# Editing a nanobody against a Salinisphaera DUF2267 protein

The target is a DUF2267 domain-containing protein from Salinisphaera, and the binder is a nanobody, numbered sequentially along its chain. All structures and outcomes here come from computational prediction, and none has been confirmed by experiment.

Target sequence: MPELGLATIDTSVQETNRWLDALMSELGTHDKQYAFQTLRAVLTTLRDRLPLDQCARFGAQLPLLIRGLYYEGFVPADVPKKYRRADEWRQAIARAGTHIGAEQAGIASRAVFRVLDRELDAGLMNKIGESLPDDIHAVVLH

Starting nanobody: QVQLVESGGGLVQVGGSLRLSCVVSGSISSLSVMGWYRQAPGKRREMVADITSSGSPGYAGSVKGRFTISRDNAKKTSYLQMNNVKPEDTGVYYCRLAAYGDYWGQGTQVTVSS

A model of the two together, with the target as the first chain:
Amino acid sequence: MPELGLATIDTSVQETNRWLDALMSELGTHDKQYAFQTLRAVLTTLRDRLPLDQCARFGAQLPLLIRGLYYEGFVPADVPKKYRRADEWRQAIARAGTHIGAEQAGIASRAVFRVLDRELDAGLMNKIGESLPDDIHAVVLH
Amino acid sequence: QVQLVESGGGLVQVGGSLRLSCVVSGSISSLSVMGWYRQAPGKRREMVADITSSGSPGYAGSVKGRFTISRDNAKKTSYLQMNNVKPEDTGVYYCRLAAYGDYWGQGTQVTVSS
Repeated sequence: MPELGLATIDTSVQETNRWLDALMSELGTHDKQYAFQTLRAVLTTLRDRLPLDQCARFGAQLPLLIRGLYYEGFVPADVPKKYRRADEWRQAIARAGTHIGAEQAGIASRAVFRVLDRELDAGLMNKIGESLPDDIHAVVLH
Repeated sequence: QVQLVESGGGLVQVGGSLRLSCVVSGSISSLSVMGWYRQAPGKRREMVADITSSGSPGYAGSVKGRFTISRDNAKKTSYLQMNNVKPEDTGVYYCRLAAYGDYWGQGTQVTVSS
């Protein structure tokens, strides 16, 4: 039986911690706050760059608490953003996560995408990559 | 309050066909993704297929080419057409509605007999 009768909540916390532990490893840090803010910055930037249909498909595969992060402050009427260049992606990351300078945005993007590739279905991640402009896709490749 | 009601499960012979249905009561977001998951004894629940509100389907590799997911937004219903079923398709099939949150059906048993 679930410990508190709230198995969905317990599972969500466990999954979130697993993702954050994986991300800390990819970033080479023990700072969980930094990893959390990095995850949020990359996921919300990706959310805003994807066509709405792919945004929904991707969101449906996220653990519940991470999905809450992903959808925080979402304005569907303003998406997808139209920029195509890697430097614009890096600037968007830095804007979403002020702890991340534009110079580190590429590293942050790759680290998060390594975690995504580990945790999510390969078919989904291939479709996400195909939805991104080539210049941006090259930034997130590892 | 959102509730999901599955139907269509049962016993089916290897190579046969079965159609599962899932009807949603309550409000559905335009960002919703409907899906089917299954769980075999001793295994983790796994995604079988999903479909976006625009009708874009996705499939697990193990069922691609044999199963077809479809969705009727007016009826708030998803369908899983299972063709050429195999013994490894045996399990409890769960309907899922995903948007900001998750809603799950109670599950329906599919048993593939030789």

The starting design sits against a largely helical surface. In its CDR2, Asp50 forms a salt bridge with target Arg57, Ser56 hydrogen-bonds to that arginine, and Thr52 and Ser54 hydrogen-bond to target Asp53. In CDR1, Leu31 rests against target Leu52, and Val33 against target Ala56 and Ala60. In CDR3, Arg96 hydrogen-bonds to the backbone of target Ala60, Tyr100 lies against target Tyr71, and Asp102 pairs with target Arg67.

Each variant is built on the working design, the best so far, and compared with it.

## Ser56→Asp and Gly58→Phe

With Ser56→Asp and Gly58→Phe, predicted binding is greatly enhanced. Binder Asp56 keeps the serine's backbone hydrogen bond to target Arg57, adds salt bridges to Arg57 and Lys127, and hydrogen-bonds to Gln54. These positive partners probably offset the nearby negative charge of target Asp53.

Where binder Gly58 only grazed Arg57, phenylalanine lays a ring against target Gly123 and Leu124. Either edit could account for the gain, which comes despite binder Val33 losing contact with Ala60. Both are carried forward.

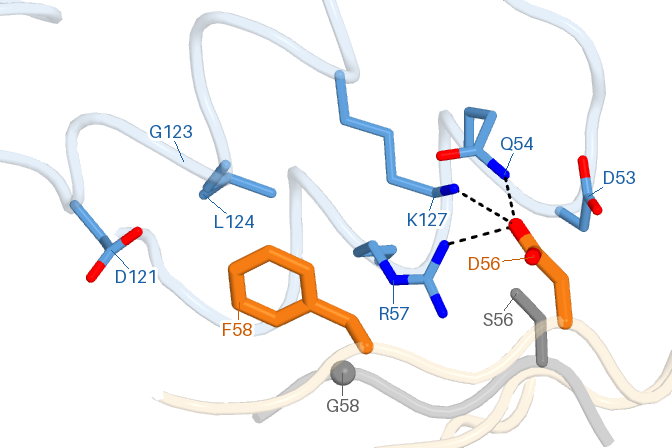
Ser56→Asp and Gly58→Phe near target Gln54, Arg57, Gly123, Leu124 and Lys127, with old side chains gray, new ones orange and target residues blue. The close-ups each come from a single predicted structure, whose polar contacts are dashed; the text goes by what most predictions agree on, which may be fewer bonds.

## Ala98→Asn and Tyr100→Ser

For the Ala98→Asn, Tyr100→Ser variant, the computed strength of binding shrinks. Asparagine makes fuller contact with target Ala60 than alanine did, but serine finds no steady partner where the tyrosine met target Tyr71, and the pose shifts. Losing the aromatic contact plausibly outweighs anything gained. Neither edit is kept.

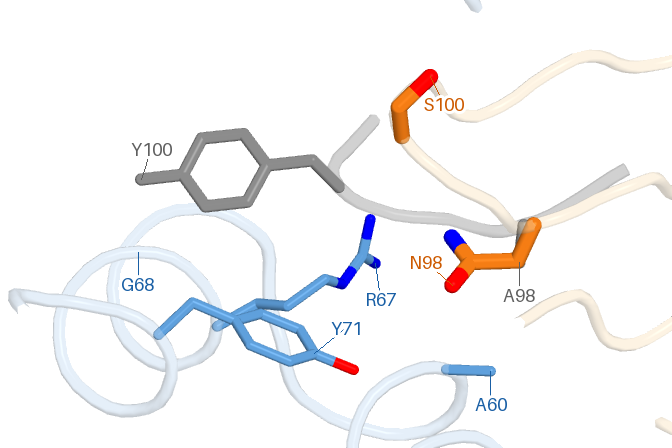
Ala98→Asn and Tyr100→Ser beside target Ala60, Arg67 and Tyr71.

## Phe58→Trp and Ala99→Ser

It seems that Phe58→Trp and Ala99→Ser, placed in the working design, are favorable to predicted binding. Tryptophan retains the contacts with target Gly123 and Leu124 and extends to Asp121 and Lys127. Binder Ser99 only brushes target Arg67 and Tyr71, much as alanine brushed Tyr71. Framework Met47 also comes to rest against target Gln61. The broader ring is a plausible source of the gain, though it is not tested alone. Both edits enter the working design.

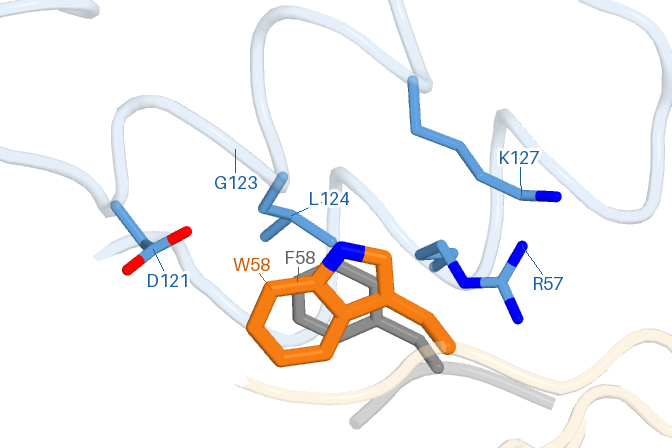
Phe58→Trp beside target Asp121, Gly123, Leu124 and Lys127.

## Ser54→Ala and Ala98→Leu

Modelled binding after Ser54→Ala and Ala98→Leu is much weaker. The variant cannot be placed with confidence, so only the former contacts offer clues. Alanine lacks the hydroxyl with which binder Ser54 bonded to target Asp53, and leucine may crowd the spot where Ala98 now meets target Ala60. Both edits are dropped.

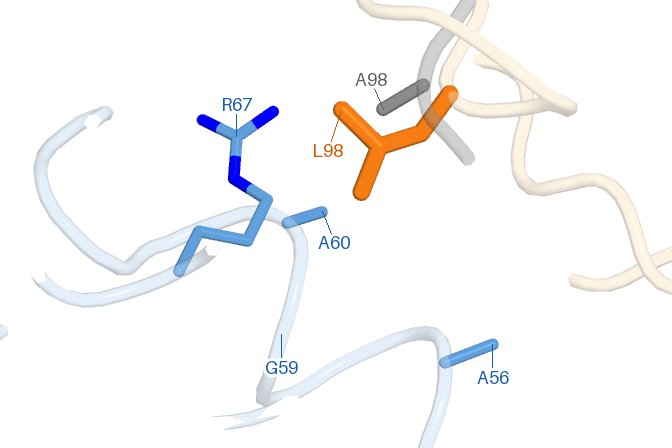
Ala98→Leu, laid onto the earlier design's pose, near target Ala56, Gly59, Ala60 and Arg67.

## Pro57→His and Tyr100→Met

Predicted affinity for the Pro57→His, Tyr100→Met variant goes down sharply, and no reliable pose emerges. Binder Pro57 had only glancing contact with target Arg57 and Lys127, but its rigidity may help position its neighbors Asp56 and Trp58. Methionine is hydrophobic but offers target Tyr71 no flat ring. The working design is unchanged.

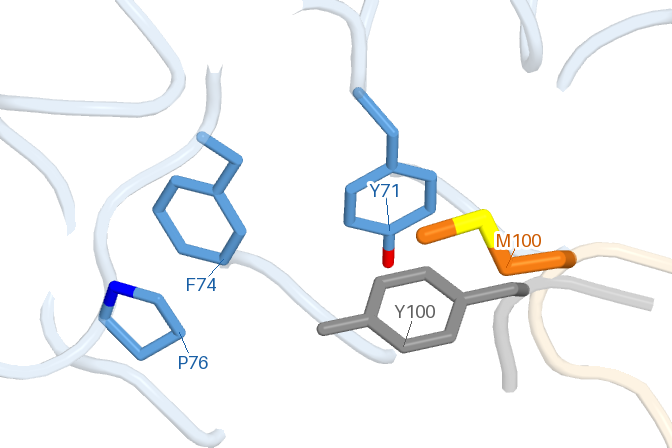
Tyr100→Met near target Tyr71 and Phe74.

## Ser54→Thr and Ser99→Pro

It seems from the prediction that the Ser54→Thr, Ser99→Pro variant binds more strongly than the working design. Threonine preserves the hydrogen bond to target Asp53 and, with its extra methyl group, also presses against that residue. Proline replaces serine's light touch with close contact to target Ala56, Gly59, Ala60 and Tyr71. Its compact ring probably suits a helix face made of such small residues.

Next door, binder Tyr100 gains contact with Ala56 and a hydrogen bond to Tyr71. Binder Leu31 leaves target Leu52, and Arg96 loses its packing against Ala60 while keeping the hydrogen bond. Both edits are carried forward.

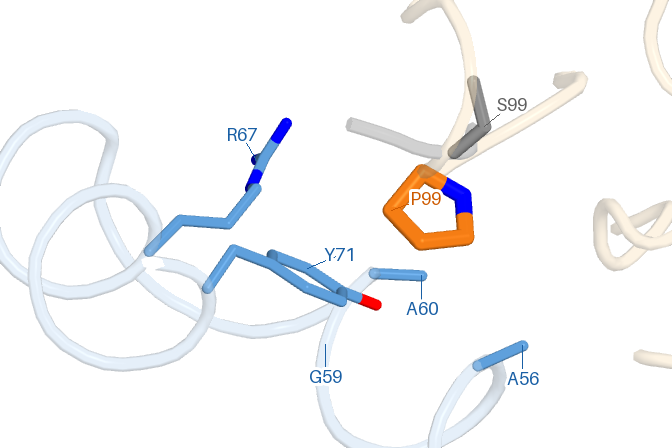
Ser99→Pro against target Ala56, Gly59, Ala60 and Tyr71.

## Asp56→Asn and Tyr100→Lys

With Asp56→Asn and Tyr100→Lys, predicted binding is severely diminished, and the pose becomes uncertain. Asparagine resembles aspartate in shape but has no charge to pair with target Arg57 and Lys127. Lysine removes the ring that met target Ala56 and Tyr71. Either loss could be responsible, and neither edit is retained.

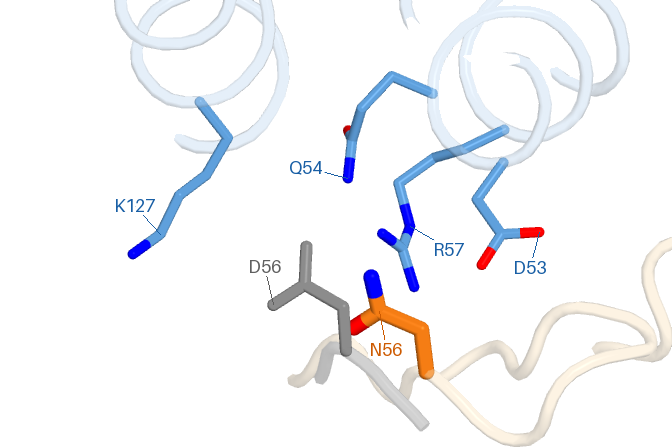
Asp56→Asn among target Asp53, Gln54, Arg57 and Lys127.

## Asp50→Gly and Arg96→Lys

For the Asp50→Gly, Arg96→Lys variant, the computed strength of binding shrinks drastically, with no dependable placement. Glycine gives up the salt bridge to target Arg57. Lysine remains positive, like nearby target Arg67, yet may fail to reproduce the binder arginine's hydrogen bond to the Ala60 backbone. The pair is discarded.

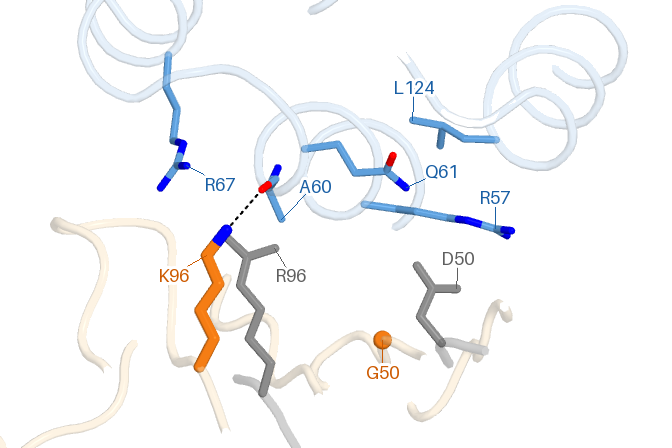
Asp50→Gly and Arg96→Lys near target Arg57, Ala60, Gln61 and Arg67.

## Thr52→Gly and Arg96→Ser

It seems that Thr52→Gly and Arg96→Ser are highly unfavorable to modelled binding, and the resulting pose cannot be trusted. Binder Thr52 hydrogen-bonded to target Asp53 and nestled against Asp53 and Arg57, contacts that glycine has no side chain to supply. Serine removes a like charge near target Arg67 but is probably too short to reach the Ala60 backbone. The working design stands.

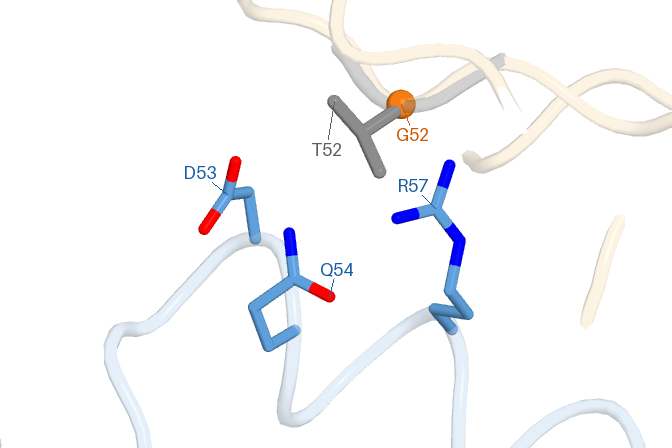
Thr52→Gly, laid onto the earlier design's pose, beside target Asp53, Gln54 and Arg57.

## Leu31→Ser and Tyr100→Lys

Predicted binding after Leu31→Ser and Tyr100→Lys is far weaker, again without a credible pose. Binder Leu31 by now only skims target Ala56, whereas Tyr100 both contacts Ala56 and bonds to target Tyr71. The tyrosine is therefore the likelier loss, although leucine may also support its own loop. Both edits are set aside.

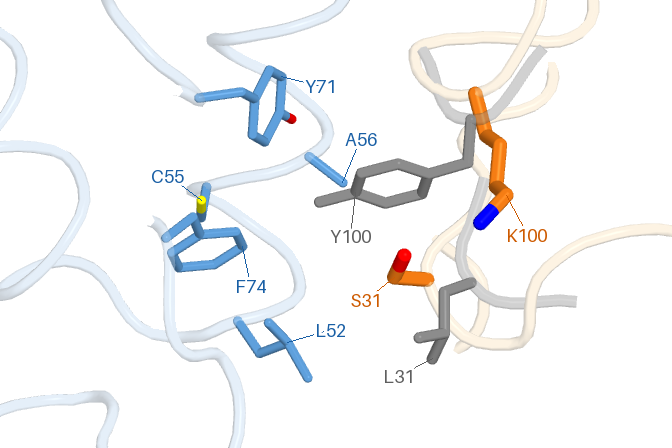
Leu31→Ser and Tyr100→Lys, laid onto the earlier design's pose, near target Leu52, Ala56 and Tyr71.

## Asp50→Glu and Asp56→Gln

Predicted affinity for the Asp50→Glu, Asp56→Gln variant goes down steeply, and its placement is unresolved. Glutamate keeps the charge, but its extra length may spoil the salt bridge to target Arg57. Glutamine is both longer and neutral, so it cannot form Asp56's salt bridges to target Arg57 and Lys127. Neither edit is adopted.

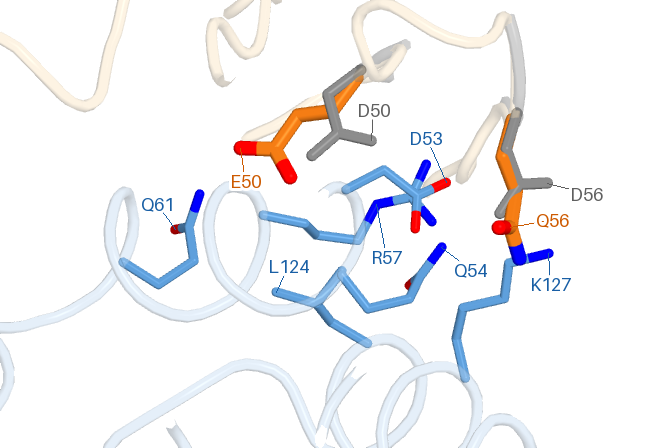
Asp50→Glu and Asp56→Gln, laid onto the earlier design's pose, around target Gln54, Arg57 and Lys127.

## Val33→Ile and Tyr100→Ser

It seems that the Val33→Ile, Tyr100→Ser variant binds much less strongly than the working design in the model. Isoleucine meets target Ala56 and Arg57 just as valine did, while serine holds none of the tyrosine's contacts. Binder Leu31 returns to target Leu52, but Thr52 loses its hydrogen bond to target Asp53 and Thr54 its packing there. The missing ring may loosen the wider interface, though isoleucine could contribute. Both edits are dropped.

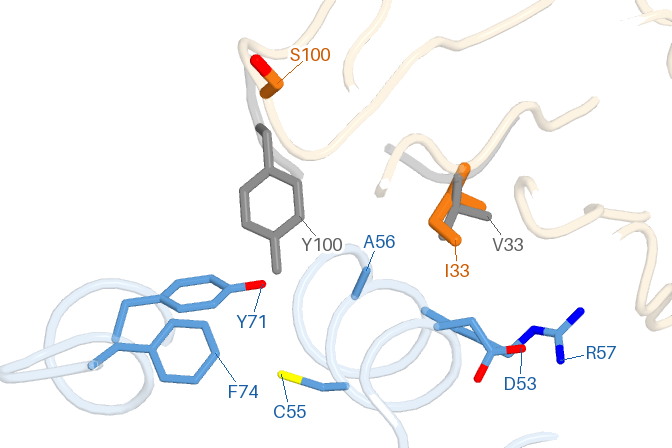
Val33→Ile and Tyr100→Ser near target Ala56, Arg57 and Tyr71.

## Thr52→Val and Tyr100→Asn

With Thr52→Val and Tyr100→Asn, computed binding is diminished. Valine has threonine's shape and still fits against target Asp53 and Arg57, but it cannot make the hydrogen bond. Asparagine finds no lasting partner. Binder Val33, Ala98 and Pro99 also lose contact with target Arg57, Ala60 and Gly59, respectively, suggesting a looser fit. The working design stays as it is.

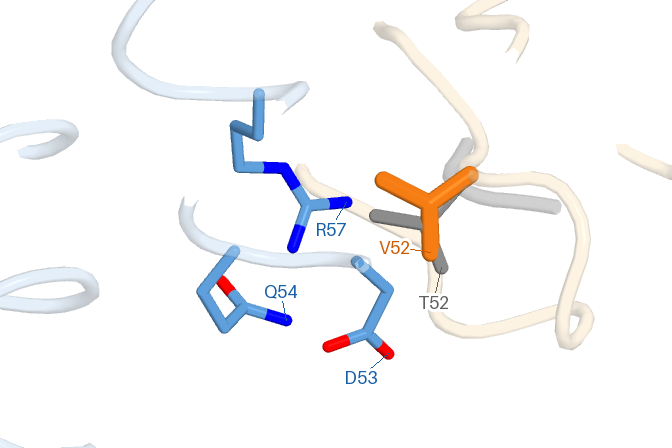
Thr52→Val beside target Asp53, Gln54 and Arg57.

## Trp58→Gln and Pro99→Phe

For the Trp58→Gln, Pro99→Phe variant, the predicted strength of binding shrinks greatly, and no convincing pose is found. Glutamine lacks the broad face that covered target Gly123, Leu124 and their neighbors. Phenylalanine may be too bulky for the space at target Gly59 and Ala60, which has accommodated alanine, serine and proline. Neither edit is kept.

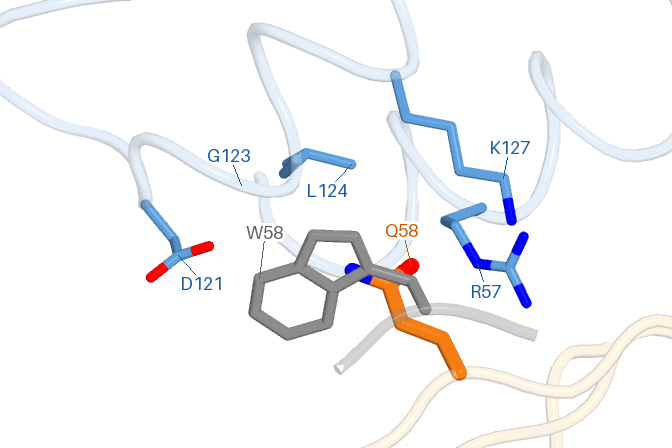
Trp58→Gln beside target Asp121, Gly123, Leu124 and Lys127.

## Thr52→Ser and Asp56→Tyr

It seems that Thr52→Ser and Asp56→Tyr are strongly unfavorable to predicted binding, leaving the pose in doubt. Serine keeps a hydroxyl for target Asp53 but gives up threonine's methyl group. Tyrosine puts a large neutral ring where a carboxylate paired with target Arg57 and Lys127, probably the greater disruption. Neither edit is carried forward.

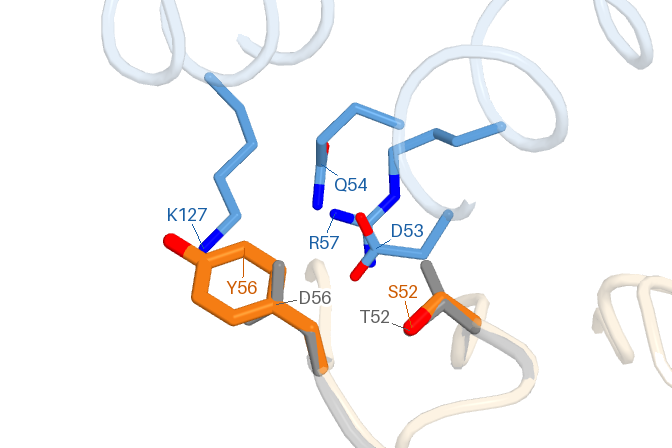
Thr52→Ser and Asp56→Tyr, laid onto the earlier design's pose, among target Asp53, Gln54, Arg57 and Lys127.

## The final design

The best design overall differs from the start by Ser54→Thr, Ser56→Asp, Gly58→Trp and Ala99→Pro. Its interface is modelled with confidence, and its predicted binding is far stronger.

Final nanobody: QVQLVESGGGLVQVGGSLRLSCVVSGSISSLSVMGWYRQAPGKRREMVADITSTGDPWYAGSVKGRFTISRDNAKKTSYLQMNNVKPEDTGVYYCRLAPYGDYWGQGTQVTVSS

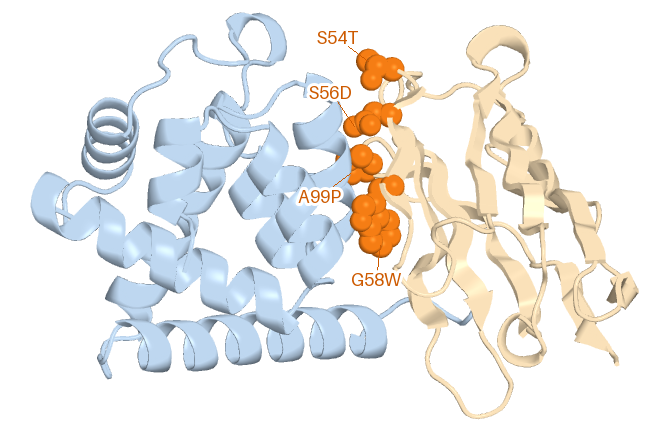
The whole final complex, with the target pale blue, the binder pale orange and side chains that differ from the start as orange spheres.

## What this target wants from a binder

Because the edits come in pairs, preferences at single positions are inferences. In CDR2, the predictions favor short acidic side chains at binder positions 50 and 56, both pairing with target Arg57 and the latter also with Lys127. They favor threonines at 52 and 54, offering target Asp53 both a hydroxyl and close packing, and a broad aromatic ring at 58 over target Gly123 and Leu124.

In CDR3, they favor compact residues, Ala98 and Pro99, against the helix face around target Ala60, with Arg96 bonding to its backbone. Binder Tyr100 is favored against target Tyr71, and every variant that replaces it fares worse. Binder Asp102 pairs with target Arg67, and framework Tyr37 and Met47 meet target Gln61, though none of these is varied.

The predictions argue against neutralizing or lengthening the binder's aspartates at 50 and 56, removing the hydroxyls at 52 and 54, adding bulk at 98 or 99, and giving up the aromatic rings at 58 and 100.